User: The target is L-dopachrome isomerase from Spirurina: MPIVTIATNLPENHFMEDFNVQFTRALSEIIGKPVDRISVQLTTNARLTHAGTNQPTCTIVIKAIKAFDRDRNVKYSSSIAKFMQDTVGILPEKCLIHFMNVDLDDISVNGTTMRILMNQ

The starting nanobody is: EVQLVESGGGVVQPGGSLRLSCAASGSSLSFYVNYWYRQAAGIERELIATITRPGGTTYVDSVKGRFTISRDNSENTMYLQMNSLRAEDTGLYYCAAGRRYRGKSYEYWGQGTLVTVSS

Predicted structure:
């Protein structure tokens, strides 16, 4: 159950209205998780700088169970940064991604933990 | 596929103005994020302005307030209005268009138009 937060200093009118749906589909293809398991929060107009400048940038935190490691993250980073460039024009060096593996006991839906829902 | 052709480059004095055009054929610019890049001699190509599909614009700090990117969908043409030109603006100016379609990324470039700012 991937949980994604995207913050950017770009205004909302730089984004197509269906951006979150398209990001969900792209991420599903990239990391191999079903679209119905992915949640995306986009925050536009954030007070966000990179390297001390106000140039277009974003931060992306992706939390998922047992989804990330050294080798896979290289491919994921390249694909996600390209998506951001092709949709909103953010340069790859301004697309900062934090891949975060989370424990089954530390993520929840339906009022219980994912360990209980997955019977593990 | 889209083909891009720049025009409008030339020689201009410092403080002058030029308007660059990027005419597109084969596909509509409205399906793409559109860019202007420039390349001075001996330097890597630099992104200077972007216009997104819904029309949001961004600029690098060195041109902000002096350059304006725009797109006319009825003419399938993108423009760069360059005002208050400086010697540092001398270079080869490229237009580019990028999109993601069915899981693949596509990027198309023009051949460039030369802008020379000299006194």
């Amino acid at each position: 159950m991937p949980i994604v937060t995207i913050a950017t200093n770009l205004p909302e009118n730089h984004f197509m209205e269906d951006f979150n749906v398209q990001f969900t589909r792209a991420l599903s293809e990239i990391i191999g998780k079903p679209v119905d398991r992915i949640s995306v929060q986009l925050t536009t107009n954030a007070r966000l700088t990179h390297a001390g400048t106000n140039q277009p940038t974003c931060t992306i935190v992706i939390k998922a169970i047992k989804a990330f490691d050294r080798d896979r993250n290289v491919k994921y980073s390249s694909s996600i940064a390209k998506f951001m460039q092709d949709t909103v024009g953010i340069l790859p060096e301004k697309c900062l991604i934090h891949f975060m593996n989370v424990d089954l006991d530390d993520i929840s839906v339906n009022g219980t933990t994912m360990r209980i829902l997955m019977n593990q | 596929e889209v083909q891009l052709v720049e025009s409008g480059g030339g020689v201009v004095q410092p403080g002058g103005s030029l308007r660059l055009s990027c005419a597109a054929s084969g596909s509509s610019l409205s399906f793409y994020v559109n860019y202007w890049y420039r390349q001075a001699a001996g330097i890597e190509r630099e992104l200077i302005a972007t216009i997104t599909r819904p029309g949001g614009t961004t600029y690098v700090d060195s041109v902000k307030g002096r350059f304006t990117i725009s797109r006319d969908n009825s003419e399938n043409t993108m423009y760069l209005q360059m005002n208050s030109l400086r010697a540092e603006d001398t270079g080869l100016y490229y237009c580019a268009a990028g999109r993601r379609y069915r899981g693949k990324s596509y990027e198309y470039w023009g051949q460039g138009t030369l802008v020379t700012v000299s006194s």

How does it sit on the target?

Advisor: Every pose and outcome here reflects a structure prediction model's picture of the interface, not an experiment. Numbering is sequential along each chain, not by an antibody scheme.

The binder's CDR2 loop lies against target residues His14 to Met16, Pro56 and Val88. CDR1 and CDR3 meet the target helix carrying Lys82, Phe83, Gln85, Asp86 and Thr87, while the framework reaches target Gln55 and Leu91.

User: The first round changes binder threonine 52 to tyrosine. Thr52 hydrogen-bonds to the backbone of target His14 and rests against Val88. Does the variant hold on as well as before?

Advisor: No, it is predicted to hold on far less well, and the model finds no reliable placement for it. The large ring probably cannot fit where threonine makes its short hydrogen bond. The starting design remains the incumbent, the best so far.

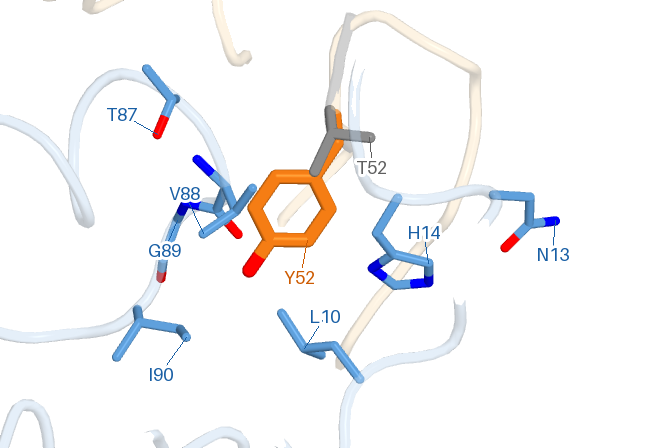
Threonine 52 to tyrosine is overlaid on the earlier pose, with the old side chain gray, the new one orange, and target residues, including His14 and Val88, blue. Here and below, any dashes link polar atoms that lie close in one sampled model; the text counts only contacts that most of the models share.

User: Binder Gly98 only grazes target Asp86. How does glycine 98 to serine alter the interaction?

Advisor: The predicted interaction is greatly enhanced, and this variant becomes the incumbent. Ser98 hydrogen-bonds to Asp86, so the gain likely comes from giving that carboxylate a hydroxyl partner, which glycine cannot supply.

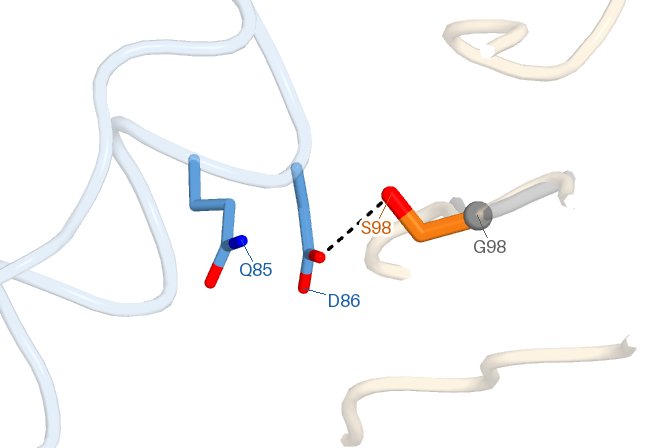
Glycine 98 to serine is shown beside target Gln85 and Asp86.

User: Next come valine 33 to asparagine, arginine 53 to proline and arginine 100 to tryptophan. The old residues touch target Thr87, Met16 and Phe83, respectively. Which way does affinity move?

Advisor: Upward, in the prediction, and all three mutations enter the incumbent. Trp100 lies against target Ala26, Ile30, Ser79, Lys82 and Phe83, and the backbone of binder Gly103 gains a hydrogen bond to target Glu29. Pro53 keeps the Met16 contact, while Asn33 only skims target Gln85 to Gly89. A broad indole bridging two helices plausibly helps, but this round cannot apportion the credit.

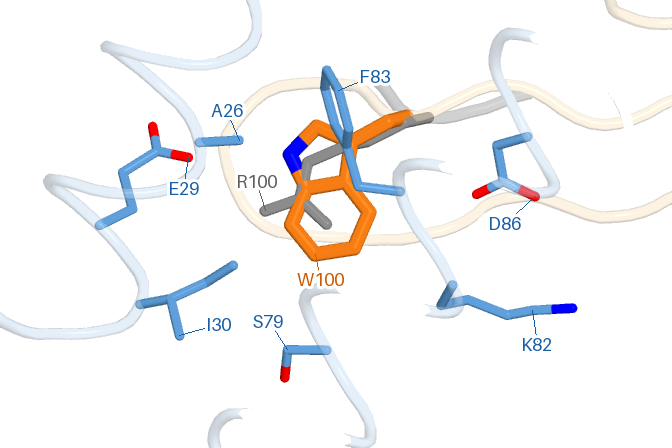
Arginine 100 to tryptophan appears among target Ala26, Ile30, Lys82 and Phe83.

User: Binder Thr58 rests on target Pro56. Is threonine 58 to leucine likely to strengthen binding?

Advisor: No, it is predicted to weaken it, so Thr58 stays. Leucine reaches target Leu10, His14 and Gly89 as well as Pro56. More contact need not mean a better fit, and the extra bulk may crowd this spot.

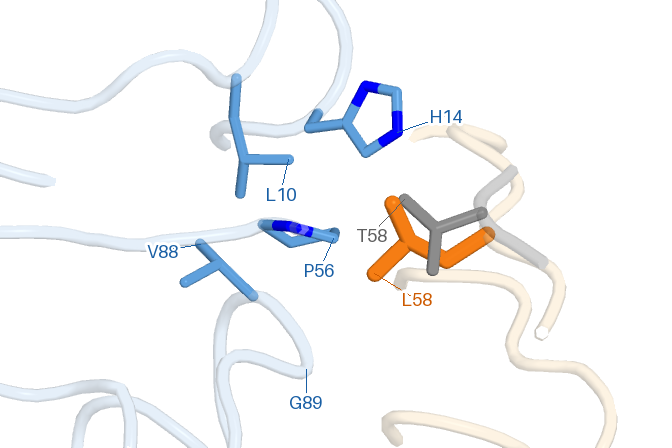
Threonine 58 to leucine is drawn with target Leu10, His14, Pro56 and Gly89.

User: In the incumbent, Thr57 brushes target His14, Arg99 brushes target Asp86, and Trp100 spans the two helices. Is binding preserved, improved or reduced after threonine 57 to leucine, arginine 99 to histidine and tryptophan 100 to tyrosine?

Advisor: Predicted binding is sharply reduced, and none is kept. Leu57 makes a backbone hydrogen bond to His14, and His99 still only brushes Asp86. Tyr100 contacts target Ala26, Phe83 and Asp86 but loses Ile30, Ser79 and Lys82. The smaller ring may be responsible, though the other mutations could contribute.

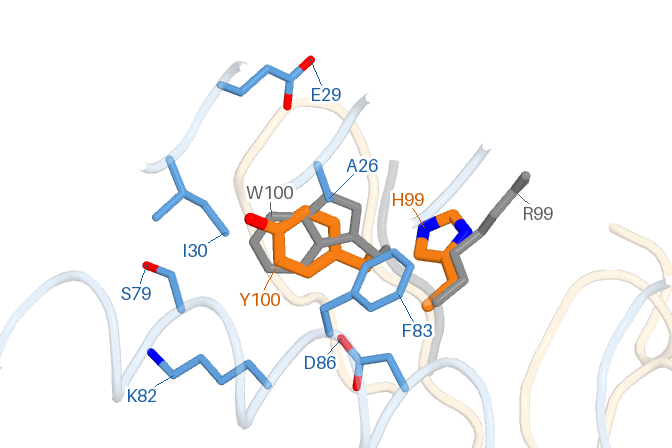
Tryptophan 100 to tyrosine and arginine 99 to histidine appear with target Ala26, Phe83 and Asp86.

User: Assume threonine 58 to serine, serine 98 to asparagine and tryptophan 100 to tyrosine go in together. The old residues meet target Pro56, Asp86 and the patch around Phe83, respectively. Is binding predicted to drop?

Advisor: Yes, it is predicted to drop steeply, so the incumbent stands. There is no dependable pose to read contacts from. Disturbing both the Asp86 hydrogen bond and the tryptophan's packing is a plausible cause.

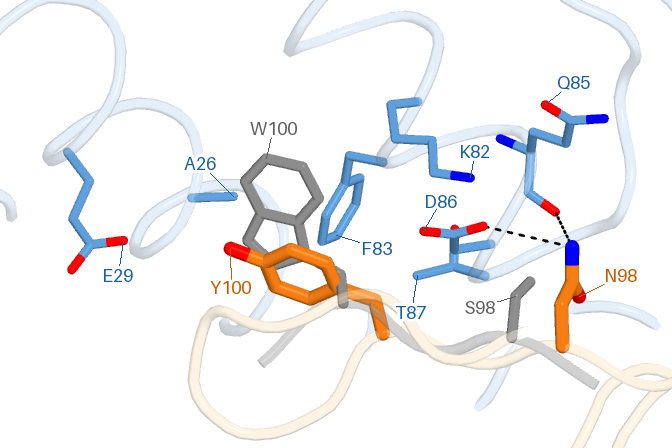
Tryptophan 100 to tyrosine and serine 98 to asparagine are shown with target Lys82, Phe83 and Asp86.

User: Binder Asn33 skims target Gln85 to Gly89, binder Pro54 covers target His14 to Met16, and binder Ser105 touches target Lys82 and hydrogen-bonds to Asp86. With asparagine 33 to glutamine, proline 54 to asparagine and serine 105 to tryptophan, does the nanobody hold on as well?

Advisor: No, its modelled hold is much poorer, and the set is dropped. The binder sits differently, with Trp105 against target Leu10, His14 and Pro56. Binder Asn54 merely grazes target Gln85, and Gln33 skims target Asp86 to Gly89. Replacing contact residues in both CDR2 and CDR3 may undo the original arrangement.

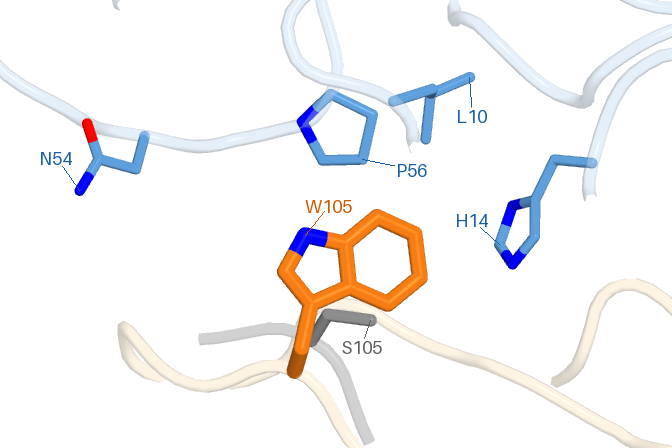
Serine 105 to tryptophan appears near target Leu10, His14 and Pro56, with the old binder laid onto the new pose.

User: Binder Thr57 lightly touches target His14. What does threonine 57 to isoleucine do to the interaction?

Advisor: It leaves the computed interaction about the same, and Thr57 stays. Ile57 hydrogen-bonds to His14 through its own backbone, which may be why the side chain matters little.

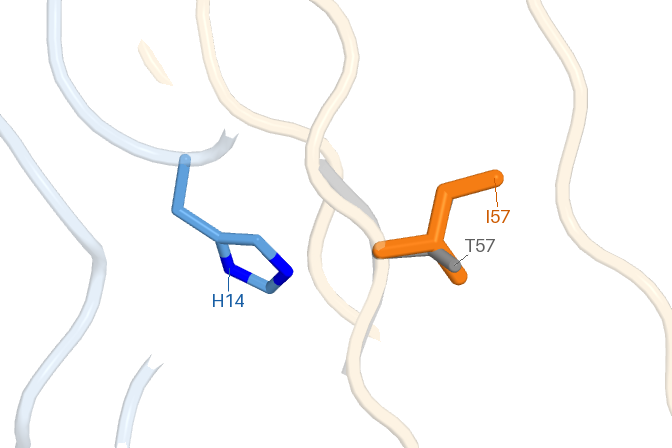
Threonine 57 to isoleucine is shown beside target His14.

User: Back at binder Thr58, which leans on target Pro56, where does affinity go with threonine 58 to serine alone?

Advisor: Predicted affinity stays roughly put, and the incumbent is unchanged. Ser58 only just reaches target His14 and Pro56. Taken with leucine, this suggests the position tolerates losing a methyl group better than gaining bulk.

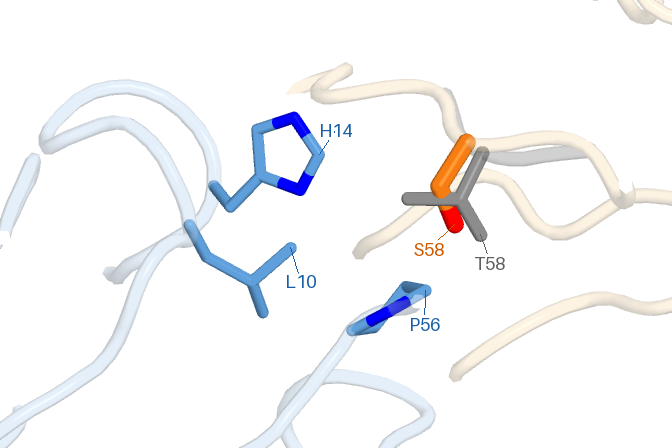
Threonine 58 to serine is drawn with target Leu10, His14 and Pro56.

User: Binder Arg102 has marginal contact with target Glu29. Is arginine 102 to histidine likely to strengthen binding?

Advisor: No, it is predicted to be about neutral and is not adopted. His102 is just as marginal. Despite their opposite charges, arginine and Glu29 apparently form no important pair.

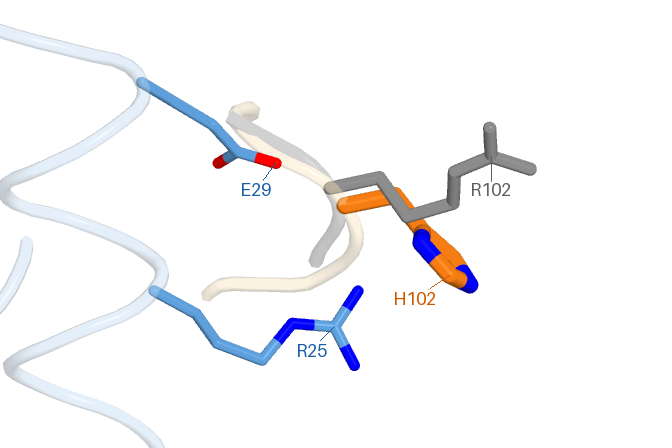
Arginine 102 to histidine appears with target Arg25 and Glu29.

User: At that same glancing contact, does arginine 102 to tyrosine preserve, improve or reduce binding?

Advisor: Binding is preserved in the model, and Arg102 remains. Tyrosine also only grazes target Glu29, suggesting that a ring finds little to lie against here.

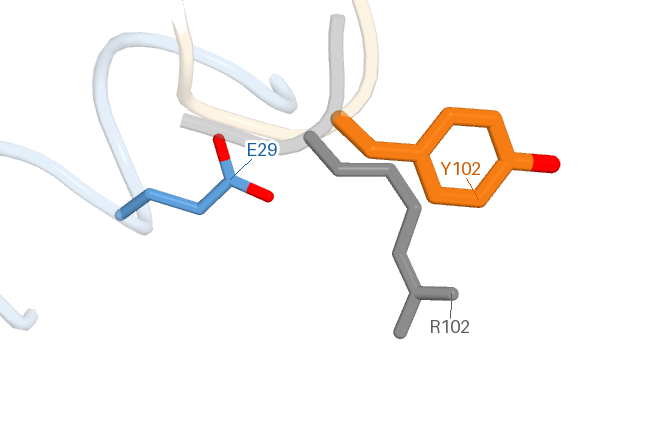
Arginine 102 to tyrosine is shown beside target Glu29.

User: Suppose we combine threonine 50 to tyrosine, serine 98 to isoleucine and serine 105 to glycine. Thr50 brushes target Gly89, both serines hydrogen-bond to target Asp86, and Ser105 also meets target Lys82. Is a drop expected?

Advisor: Yes, a large drop is expected, and the incumbent stays. The model settles on no trustworthy pose. Both hydroxyls serving Asp86 are gone and Tyr50 may crowd the interface, but these effects cannot be separated.

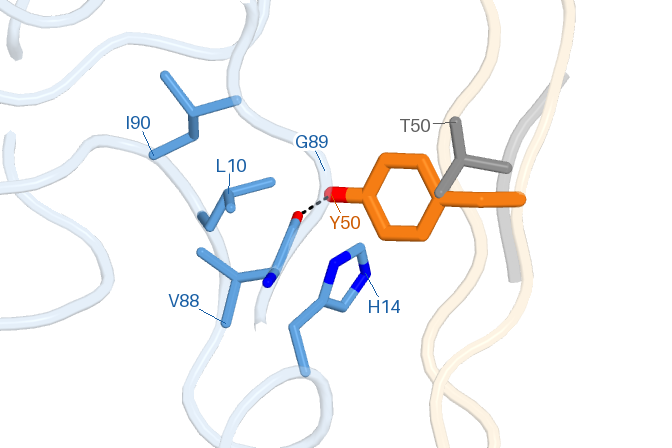
Threonine 50 to tyrosine is drawn with target Leu10, His14, Val88 and Gly89.

User: Binder Gly56 sits just within reach of target Asn13 and His14. Does the glycine 56 to alanine variant hold on equally well?

Advisor: No, it is predicted to hold on less well, so glycine stays. Ala56 presses against both residues, but binder Thr52 loses its hydrogen bond to the His14 backbone and binder Pro54 loses target Phe15. The added methyl probably nudges CDR2 out of place.

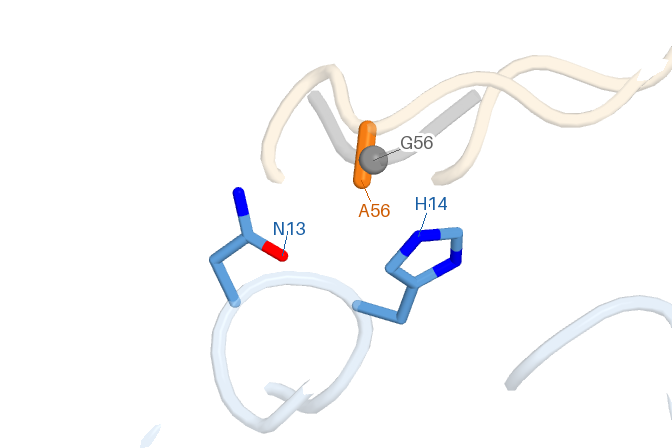
Glycine 56 to alanine appears beside target Asn13 and His14.

User: Binder Asn33 makes only faint contact with target Gln85 to Gly89. How does asparagine 33 to valine change the interaction?

Advisor: The modelled interaction is enhanced, and this return to the starting residue becomes the incumbent. Val33 nestles against target Asp86, Thr87 and Val88, where a compact nonpolar group seems to fit better than an amide. That suggests the third round's gain comes from Pro53, Trp100 or both.

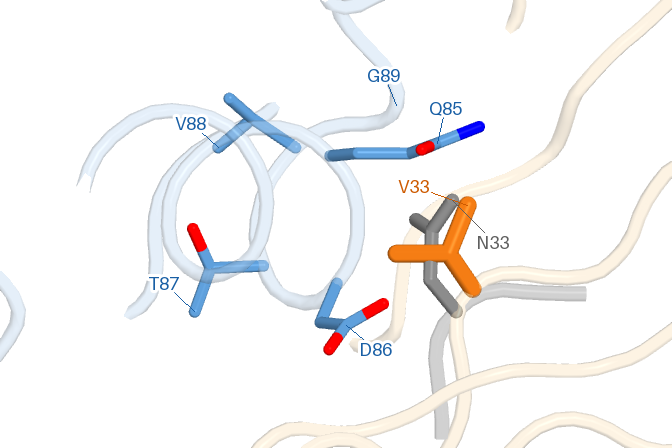
Asparagine 33 to valine is shown with target Gln85 through Gly89.

User: Binder Thr50 and Arg99 skim target Gly89 and Asp86, respectively, while Trp100 covers the patch around target Phe83. Which way does affinity move with threonine 50 to glutamine, arginine 99 to aspartate and tryptophan 100 to asparagine?

Advisor: Far downward, by prediction, so none carries forward. No convincing pose emerges. Asparagine probably cannot replace the indole's nonpolar surface, and Asp99 may repel Asp86, though neither effect is isolated.

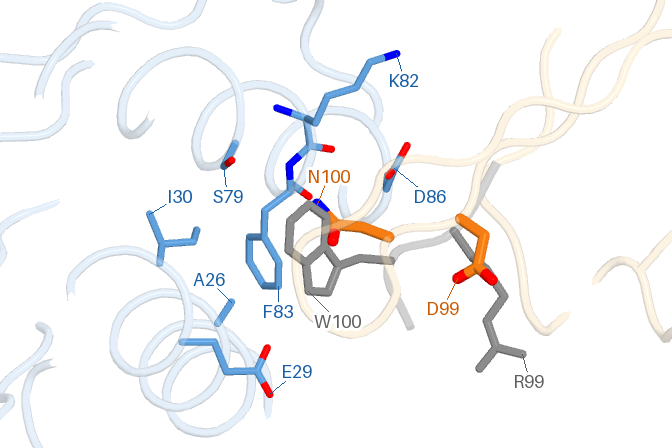
Tryptophan 100 to asparagine and arginine 99 to aspartate are overlaid on the earlier pose near target Ile30, Phe83 and Asp86.

User: Binder Phe31 and Tyr101 have no lasting target contact, and Arg102 grazes target Glu29. Are phenylalanine 31 to aspartate, tyrosine 101 to arginine and arginine 102 to aspartate together likely to strengthen binding?

Advisor: No, the prediction is roughly neutral, and the incumbent stands. Asp31 and Arg101 remain unengaged, and Asp102 hardly meets Glu29. Even a charge reversal passes, presumably because these positions are peripheral.

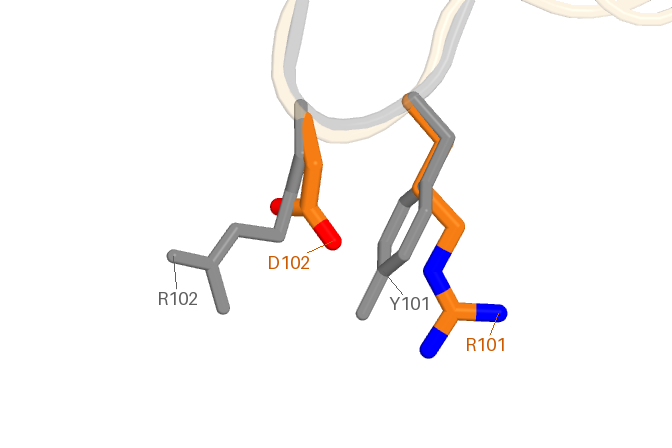
Arginine 102 to aspartate and tyrosine 101 to arginine are shown with no target residue near enough to draw.

User: From those same residues, with only Arg102 brushing the target, take phenylalanine 31 to aspartate, tyrosine 101 to arginine and arginine 102 to glycine. Is binding preserved, improved or reduced?

Advisor: Predicted binding is preserved, with no change of incumbent. Asp31 and Arg101 again find no steady partner, and Gly102 skims target Glu29, so a side chain there appears dispensable.

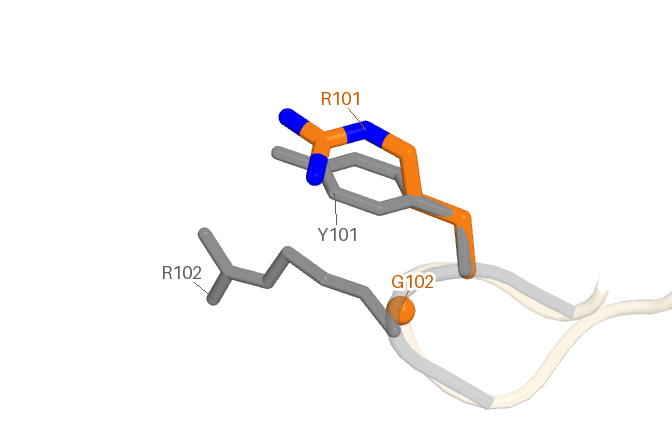
Arginine 102 to glycine and tyrosine 101 to arginine appear with no target residue within drawing range.

User: Which design ranks highest overall?

Advisor: The incumbent with Val33 restored: EVQLVESGGGVVQPGGSLRLSCAASGSSLSFYVNYWYRQAAGIERELIATITPPGGTTYVDSVKGRFTISRDNSENTMYLQMNSLRAEDTGLYYCAASRWYRGKSYEYWGQGTLVTVSS

It differs from the start by arginine 53 to proline, glycine 98 to serine and arginine 100 to tryptophan. It is predicted to bind far better, with a confidently modelled interface.

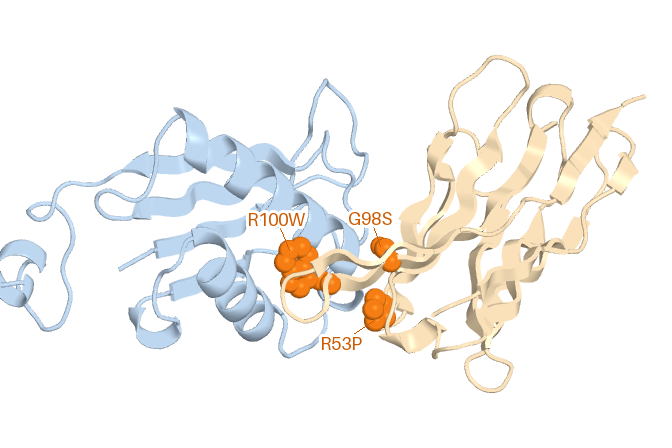
The whole final complex has the target pale blue, the binder pale orange, and side chains that differ from the start as orange spheres.

User: What does this target want from a binder?

Advisor: Along the target's helices, the predictions favor small hydroxyl side chains at binder positions 98 and 105 to hydrogen-bond with target Asp86, and a compact nonpolar Val33 against target Thr87. They also favor designs with a broad Trp100 across target Ala26, Ile30 and Phe83, although that position never changes alone. Binder Tyr35 and Gly103 add hydrogen bonds, and binder Glu107 forms a salt bridge with target Lys82.

Around target His14 to Met16, they favor a close-fitting CDR2, with Thr52 hydrogen-bonding, Pro53 and Pro54 packing, and Gly56 leaving room. Binder position 58 suits threonine or serine, while framework Leu47 and Asp61 meet target Leu91 and Gln55.

Binder positions 31, 57, 101 and 102 accept substitutions with no predicted gain. The predictions argue against added bulk at 52, 56 and 58, and against combinations that remove the tryptophan or the serines facing target Asp86.